The target is an ACT domain-containing protein from Candidatus Bathyarchaeota archaeon.

Target sequence: MCGEYMLSIDGIGSIDTVIKSLLVIRRSRLKFRSVEATTNGYGVKIKIRINGLDDEASWIARKIESIASIASVQLLKGDC

Starting binder sequence: QELELEESEFRIRIDRNSDGTISVSFRISDDGIDIDFRFSFGADEDGKPEVDWRQKVDGDKNTSKLFRALIRLLTIELAEELGLDPTDFKFDID

Modelled complex:
Amino acid sequence: MCGEYMLSIDGIGSIDTVIKSLLVIRRSRLKFRSVEATTNGYGVKIKIRINGLDDEASWIARKIESIASIASVQLLKGDC
Amino acid sequence: QELELEESEFRIRIDRNSDGTISVSFRISDDGIDIDFRFSFGADEDGKPEVDWRQKVDGDKNTSKLFRALIRLLTIELAEELGLDPTDFKFDID
Repeated sequence: MCGEYMLSIDGIGSIDTVIKSLLVIRRSRLKFRSVEATTNGYGVKIKIRINGLDDEASWIARKIESIASIASVQLLKGDC
Repeated sequence: QELELEESEFRIRIDRNSDGTISVSFRISDDGIDIDFRFSFGADEDGKPEVDWRQKVDGDKNTSKLFRALIRLLTIELAEELGLDPTDFKFDID
């Protein structure tokens, strides 16, 4: 399906970083398909699959990147 | 201090199912403490609100606060998607 994106997010902290990332998506028009998040006590890795337009996905990636506990966000275009 | 959330290992998976419901799997594992929540919420076949859940509970107060915030966030999102009142979903984590 075209229009699917994955956000690969690296940050610090714990589940609160996941919640903040989800708040950004909730305030957008994008629908998540899935969220996966893991931590090893210090770093957090989050993968969010979303459907949307290129401009919307890029904007969300930048909004999440601005969260203080986020180290990086990579936006990947998913397969159809 | 707190081995609780900041130093605990956790794994979360949230899926939007094809029937419009949301499945949540949440696990924390650290030094012999093992908490596993699994549930789904949404509307059943008749369009009525439903929470379908099972749980392996180990009482960590800080974990419960953050997990409750996550559930509340997801409940609001699901209610908006399905046209339901978010207060129709009850979650009890203790």

Every structure and binding outcome here comes from computational prediction rather than measurement.

## Round 1: Leu78

The binder's Leu78, in its first helix, makes no lasting target contact. How is binding affected by changing Leu78 to Ala?

Prediction: Very positively, and this becomes the current lead. Ala78 makes no lasting contact either. A smaller side chain may let the helix settle differently, but the contacts don't explain the gain.

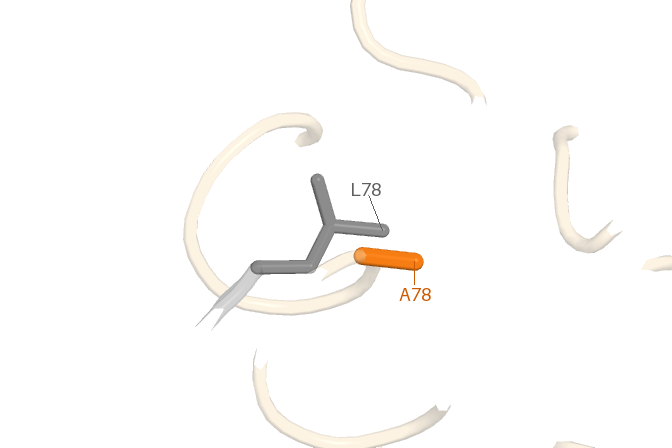
Leu78 to Ala, with no target residue near enough to draw; close-ups show old side chains in gray, new ones in orange and target residues in blue. Here and below, any dashes link polar atoms that lie close in one sampled model; a bond that most other predictions lack is treated as absent in the text.

## Round 2: Arg13, Asp15 and Leu66

In the binder's first strand, Arg13 forms a salt bridge with target Glu36, and Asp15 grazes target Arg33 and Ser34. Its helical Leu66 rests against target Ile15 and Asp16. Is binding preserved with Arg13 to Tyr, Asp15 to Tyr and Leu66 to Asp?

Prediction: Preserved and improved, so all three join the lead. Tyr13 lies against target Glu36 and Tyr15 against Ser34, perhaps giving broad cover to the target's strand. Asp66 keeps leucine's neighbors despite the like charge of target Asp16. This round cannot apportion the credit.

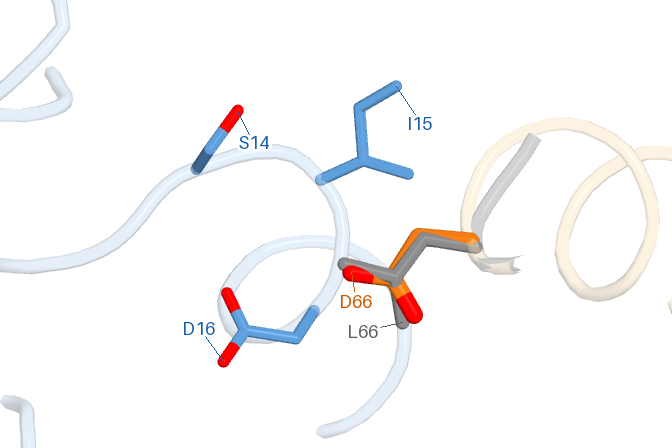
Leu66 to Asp, with target Ser14, Ile15 and Asp16.

## Round 3: Leu73 and Glu77

On the binder's helix, Leu73 contacts target Leu22 and Leu23, while Glu77 pairs with target Arg26 and touches Phe32. What do Leu73 to Ile and Glu77 to Gln do to recognition?

Prediction: Recognition suffers badly. The binder can no longer be placed reliably, so its new contacts are unknown. Glutamine lacks the charge and isoleucine suits helices less well than leucine; either could matter.

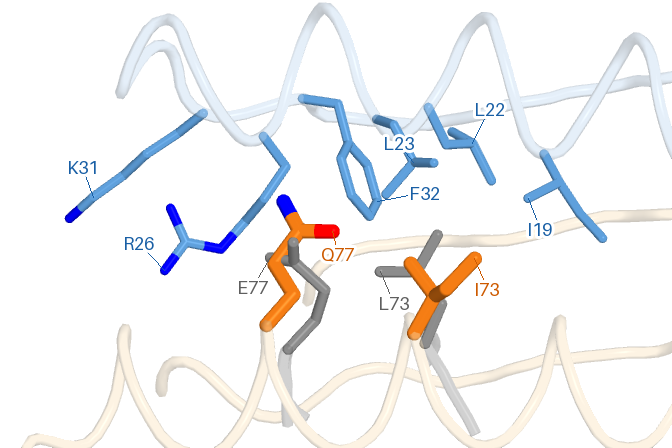
Leu73 to Ile and Glu77 to Gln, with target Ile19, Leu22, Leu23, Arg26, Lys31 and Phe32.

## Round 4: Glu9 and Phe10

In the binder's first strand, Glu9 brushes target Thr39. Phe10 touches target Ser14, Ile15, Ala37 and Thr39, sharing a backbone hydrogen bond with the last. Is a variant with Glu9 to Asp and Phe10 to Ile worth pursuing?

Prediction: Yes, it binds better and becomes the current lead. Asp9 remains peripheral. Ile10 keeps only the Thr39 interactions, while binder Ile12 gains packing against target Ala37. Isoleucine's preference for strands may help, though neither edit is isolated.

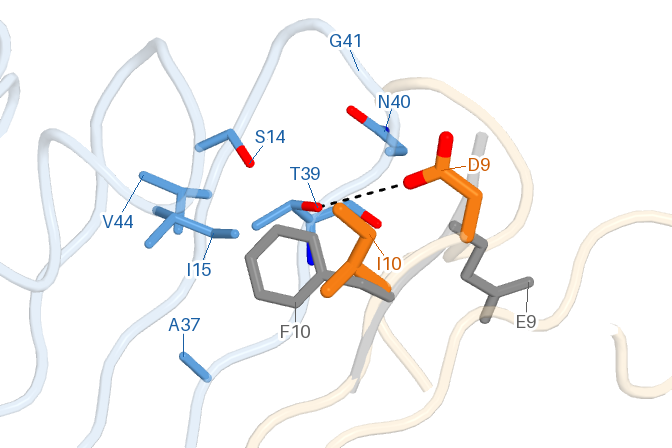
Phe10 to Ile and Glu9 to Asp, with target Ser14, Ile15, Ala37, Thr39, Asn40, Gly41 and Val44.

## Round 5: Glu81

The binder's helical Glu81 lies against target Lys31 and forms a salt bridge with it. Does Glu81 to Asn damage binding?

Prediction: It does, severely. Asn81 only skims the lysine, probably because it lacks both glutamate's reach and its charge.

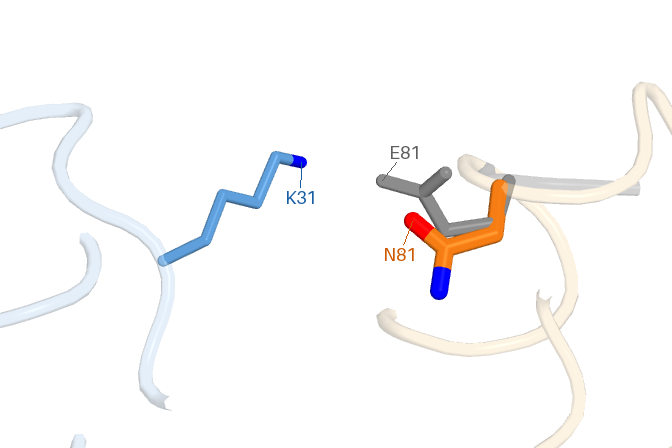
Glu81 to Asn, with target Lys31.

## Round 6: Ser8, Asp30 and Glu81

In the binder's loops, Ser8 grazes target Thr39 and Asn40, and Asp30 has no lasting contact. Glu81 pairs with target Lys31. How is binding affected by Ser8 to Ala, Asp30 to Tyr and Glu81 to Asn?

Prediction: Negatively. The loop positions remain marginal, and Asn81 loses the salt bridge. Binder Glu80 now pairs with target Lys31, which may explain the milder loss than in round 5.

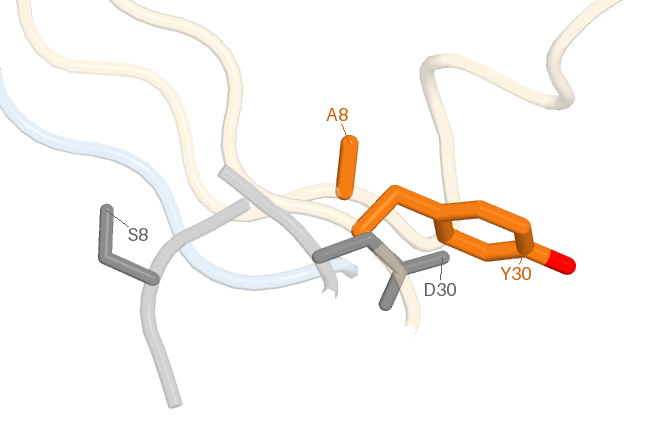
Ser8 to Ala and Asp30 to Tyr, with the old binder overlaid on the new placement and no target residue near enough to draw.

## Round 7: Asp9, Ala69 and Glu77

The binder's Asp9 brushes target Thr39 and Asn40, its helical Ala69 brushes target Ile19, and Glu77 pairs with target Arg26. Is binding preserved with Asp9 to His, Ala69 to Tyr and Glu77 to Tyr?

Prediction: No, it's reduced. His9 stays peripheral and Tyr69 meets target Ile19. Tyr77 touches target Arg26 and Phe32 and hydrogen bonds to the backbone of Leu22 and Arg26. These additions may not repay the lost salt bridge, though any of the edits could contribute.

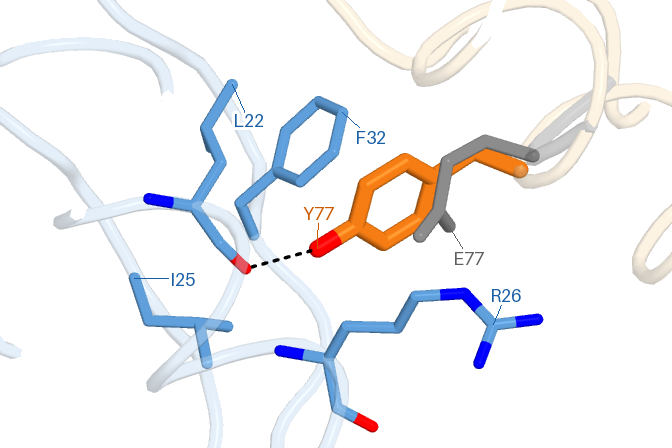
Glu77 to Tyr, with target Leu22, Ile25, Arg26 and Phe32.

## Round 8: Gln1 and Glu81

The binder's terminal Gln1 has no stable target partner, while Glu81 has target Lys31. What do Gln1 to Asp and Glu81 to Asn do to recognition?

Prediction: Recognition suffers greatly. Neither new residue keeps hold of the target. Given round 5, the broken salt bridge is probably enough to explain it.

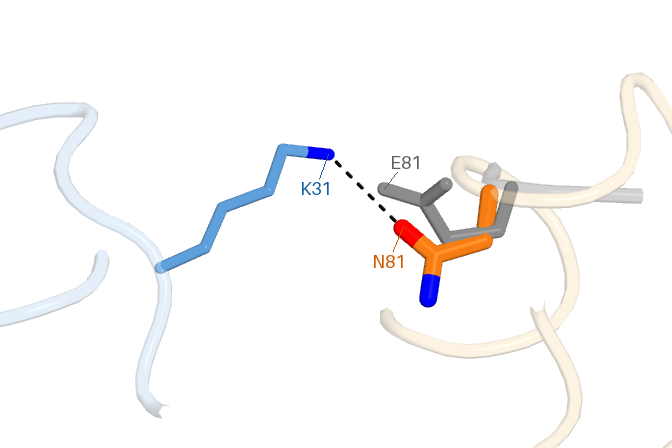
Glu81 to Asn, beside target Lys31.

## Round 9: Tyr13

The binder's Tyr13 lies against target Glu36. Is Tyr13 to Arg, restoring the starting residue, worth pursuing?

Prediction: No, it binds worse. Arg13 merely brushes target Val35 and Glu36 without recovering its salt bridge, although binder Tyr15 gains a hydrogen bond to Glu36. The ring appears to fit this strand better than a flexible charged chain.

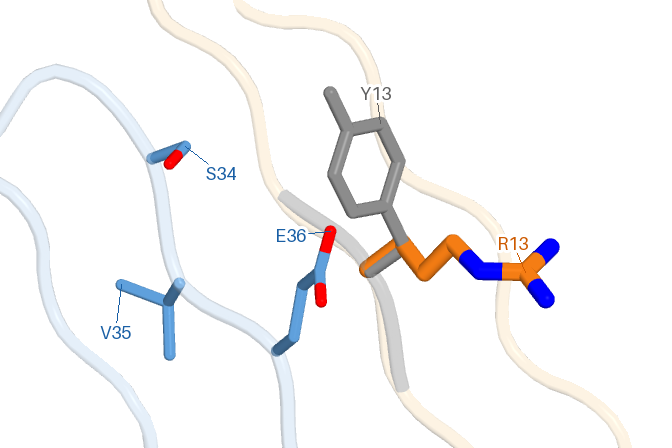
Tyr13 to Arg, with target Ser34, Val35 and Glu36.

## Round 10: Glu6

Glu6, in a binder loop, makes no consistent target contact. Does Glu6 to Arg damage binding?

Prediction: It does; binding suffers. Arg6 only grazes target Thr39 and Asn40, and the contacts offer no clear explanation.

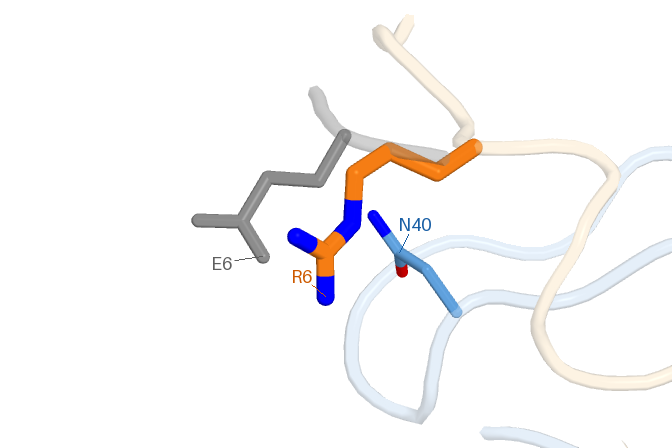
Glu6 to Arg, with target Asn40.

## Round 11: Glu6 and Glu81

The binder's Glu6 lacks a regular partner, and Glu81 pairs with target Lys31. How is binding affected by combining Glu6 to Arg and Glu81 to Asn?

Prediction: Very negatively. Neither replacement holds a contact, and binder Ile12 loses its packing against target Ala37. Each edit is unfavorable alone, so both may contribute.

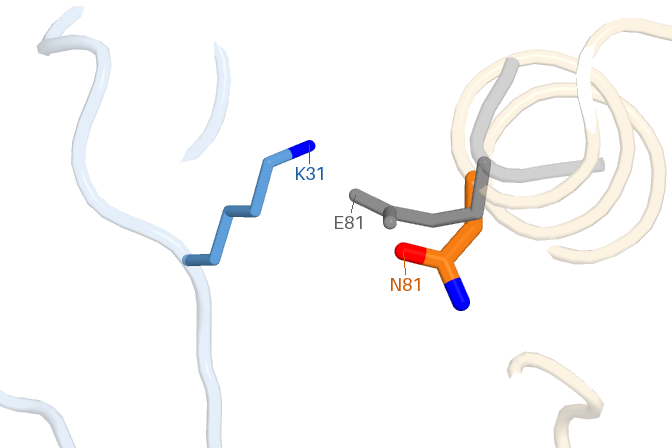
Glu81 to Asn, shown with target Lys31.

## Round 12: Asp66

The binder's Asp66 touches target Ile15 and the similarly charged Asp16. Is binding preserved with Asp66 to Ile?

Prediction: No, it's sharply reduced. Ile66 removes the like-charge pairing and adds target Ile19 as a neighbor, but binder Arg16 and Glu81 both lose packing against target Lys31. The branched hydrophobic side chain may shift how the helix sits.

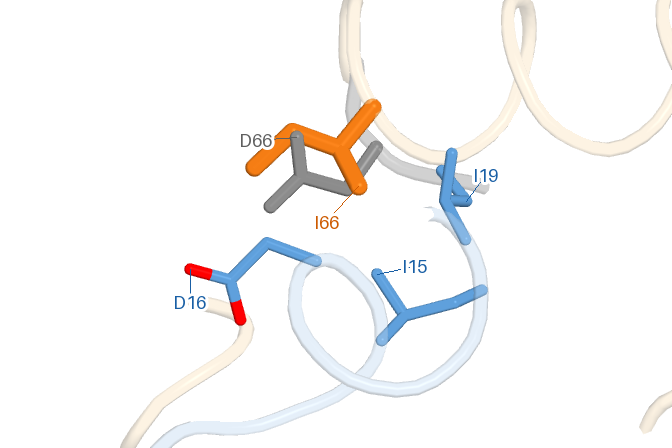
Asp66 to Ile, with target Ile15, Asp16 and Ile19.

## Round 13: Ile12 and Glu80

The binder's strand residue Ile12 packs against target Ala37 and hydrogen bonds to its backbone. Its helical Glu80 pairs with target Arg26. What do Ile12 to Leu and Glu80 to Arg do to recognition?

Prediction: Recognition suffers heavily. Leu12 keeps the same interactions, whereas Arg80 puts a positive charge beside target Arg26. Turning attraction into repulsion is the likelier cause, though it isn't tested alone.

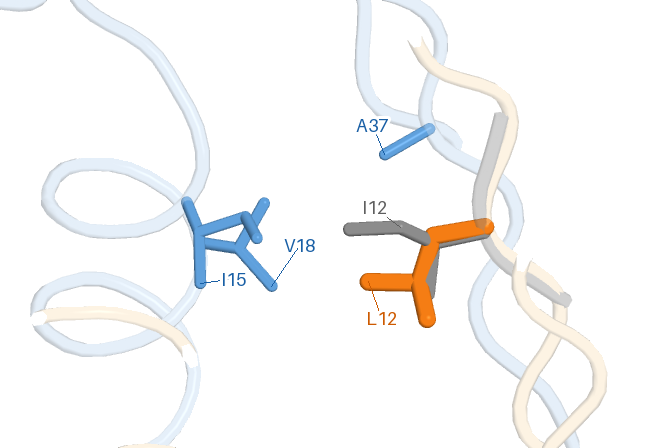
Ile12 to Leu, with target Ile15, Val18 and Ala37.

## Round 14: Glu77

The binder's Glu77 pairs with target Arg26 and rests against Phe32. Is Glu77 to Ile worth pursuing?

Prediction: No, it binds worse. Ile77 contacts target Leu22 and Phe32 but gives up the salt bridge. Every replacement tried here removes the charge, suggesting that extra packing is a poor substitute.

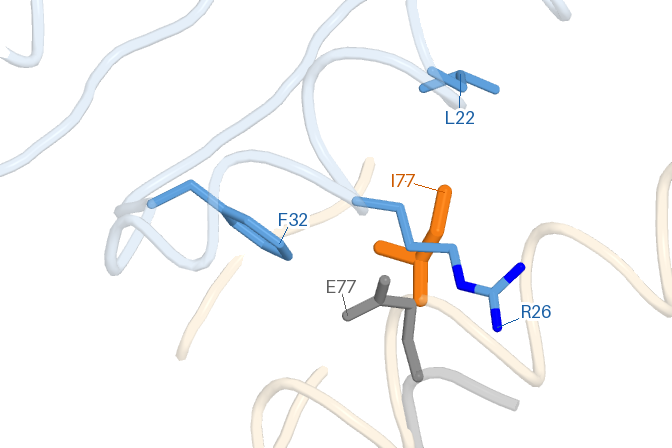
Glu77 to Ile, with target Leu22, Arg26 and Phe32.

## Round 15: Ile12, Tyr13 and Glu81

The binder's Ile12, Tyr13 and Glu81 contact target Ala37, Glu36 and Lys31, respectively. Do Ile12 to Leu, Tyr13 to Arg and Glu81 to Asn damage binding?

Prediction: They do, severely. Leu12 keeps only its backbone bond, while Arg13 and Asn81 make glancing contacts. The latter two edits each hurt alone, so leucine's share is unclear.

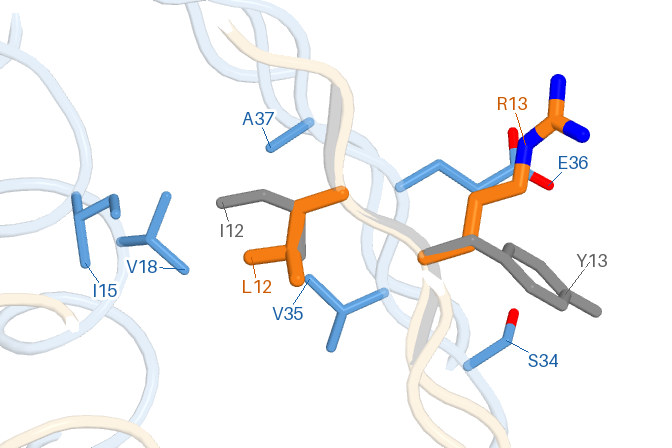
Ile12 to Leu and Tyr13 to Arg, with target Ile15, Val18, Ser34, Val35, Glu36 and Ala37.

## Round 16: Asp66

The binder's Asp66 sits against target Ile15 and Asp16. How is binding affected by Asp66 to Asn, its neutral counterpart?

Prediction: Negatively, though less so than with isoleucine. Asn66 keeps both neighbors, while binder Glu81 loses packing against target Lys31. A small polar residue seems preferable here, but the contacts don't explain why the acid does best.

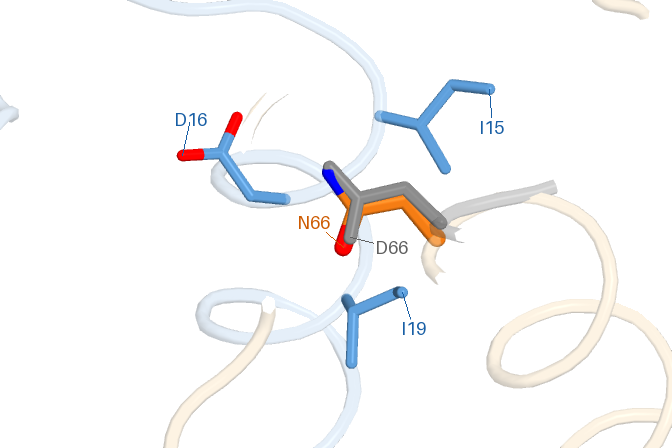
Asp66 to Asn, with target Ile15, Asp16 and Ile19.

## Round 17: Glu2 and Glu81

Glu2, in the binder's terminal loop, has no lasting contact, while Glu81 pairs with target Lys31. Is binding preserved with Glu2 to Asn and Glu81 to Asn?

Prediction: No, it's greatly reduced. Asn2 stays unengaged and Asn81 just brushes the lysine, again pointing to the missing salt bridge.

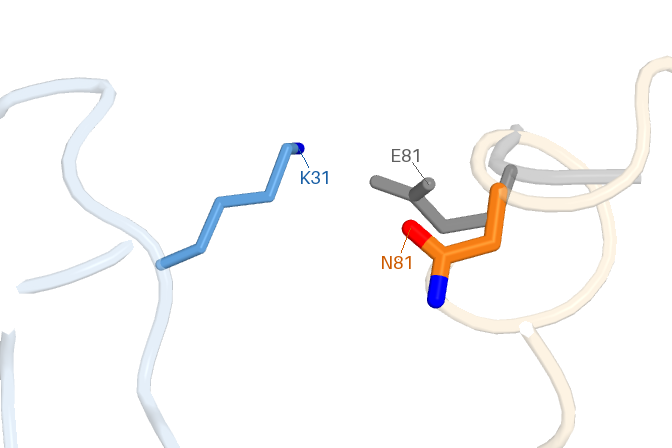
Glu81 to Asn, next to target Lys31.

## What this target wants

The best design comes from round 4 and is predicted to bind far better than the start, with a confidently modelled interface. It carries Glu9 to Asp, Phe10 to Ile, Arg13 to Tyr, Asp15 to Tyr, Leu66 to Asp and Leu78 to Ala.

Final binder sequence: QELELEESDIRIYIYRNSDGTISVSFRISDDGIDIDFRFSFGADEDGKPEVDWRQKVDGDKNTSKDFRALIRLLTIEAAEELGLDPTDFKFDID

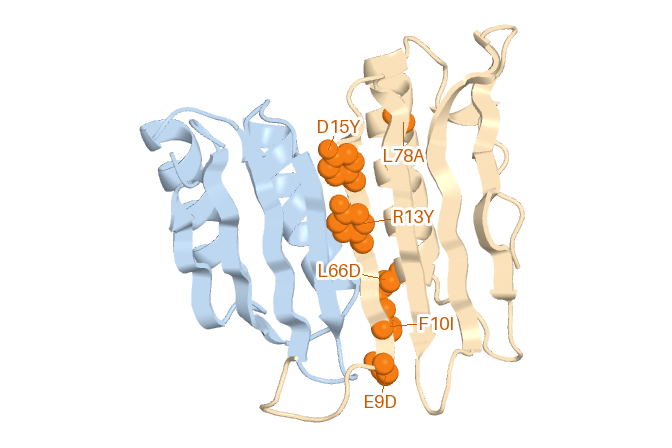
The final complex, with the target in pale blue, the binder in pale orange and side chains that differ from the start as orange spheres.

The predictions favor a binder strand paired edge to edge with the target's. Binder Ile10, Ile12, Ile14 and Arg16 make backbone hydrogen bonds to target Thr39, Ala37, Val35 and Arg33, while the rings of binder Tyr13 and Tyr15 cover target Glu36 and Ser34.

Beside that strand, the favored design supplies hydrophobic side chains. Binder Phe26, Leu70 and Leu73 meet target Ile15, Ile19, Leu22 and Leu23, and binder Ile14 and Leu74 meet target Phe32.

The predictions also favor acids along the binder's helix: Glu77 and Glu80 for target Arg26, Glu81 for target Lys31, and, less intuitively, Asp66. They argue against neutralizing or reversing these charges, placing arginine at binder position 6 or 13, or crowding position 78 with leucine in place of alanine.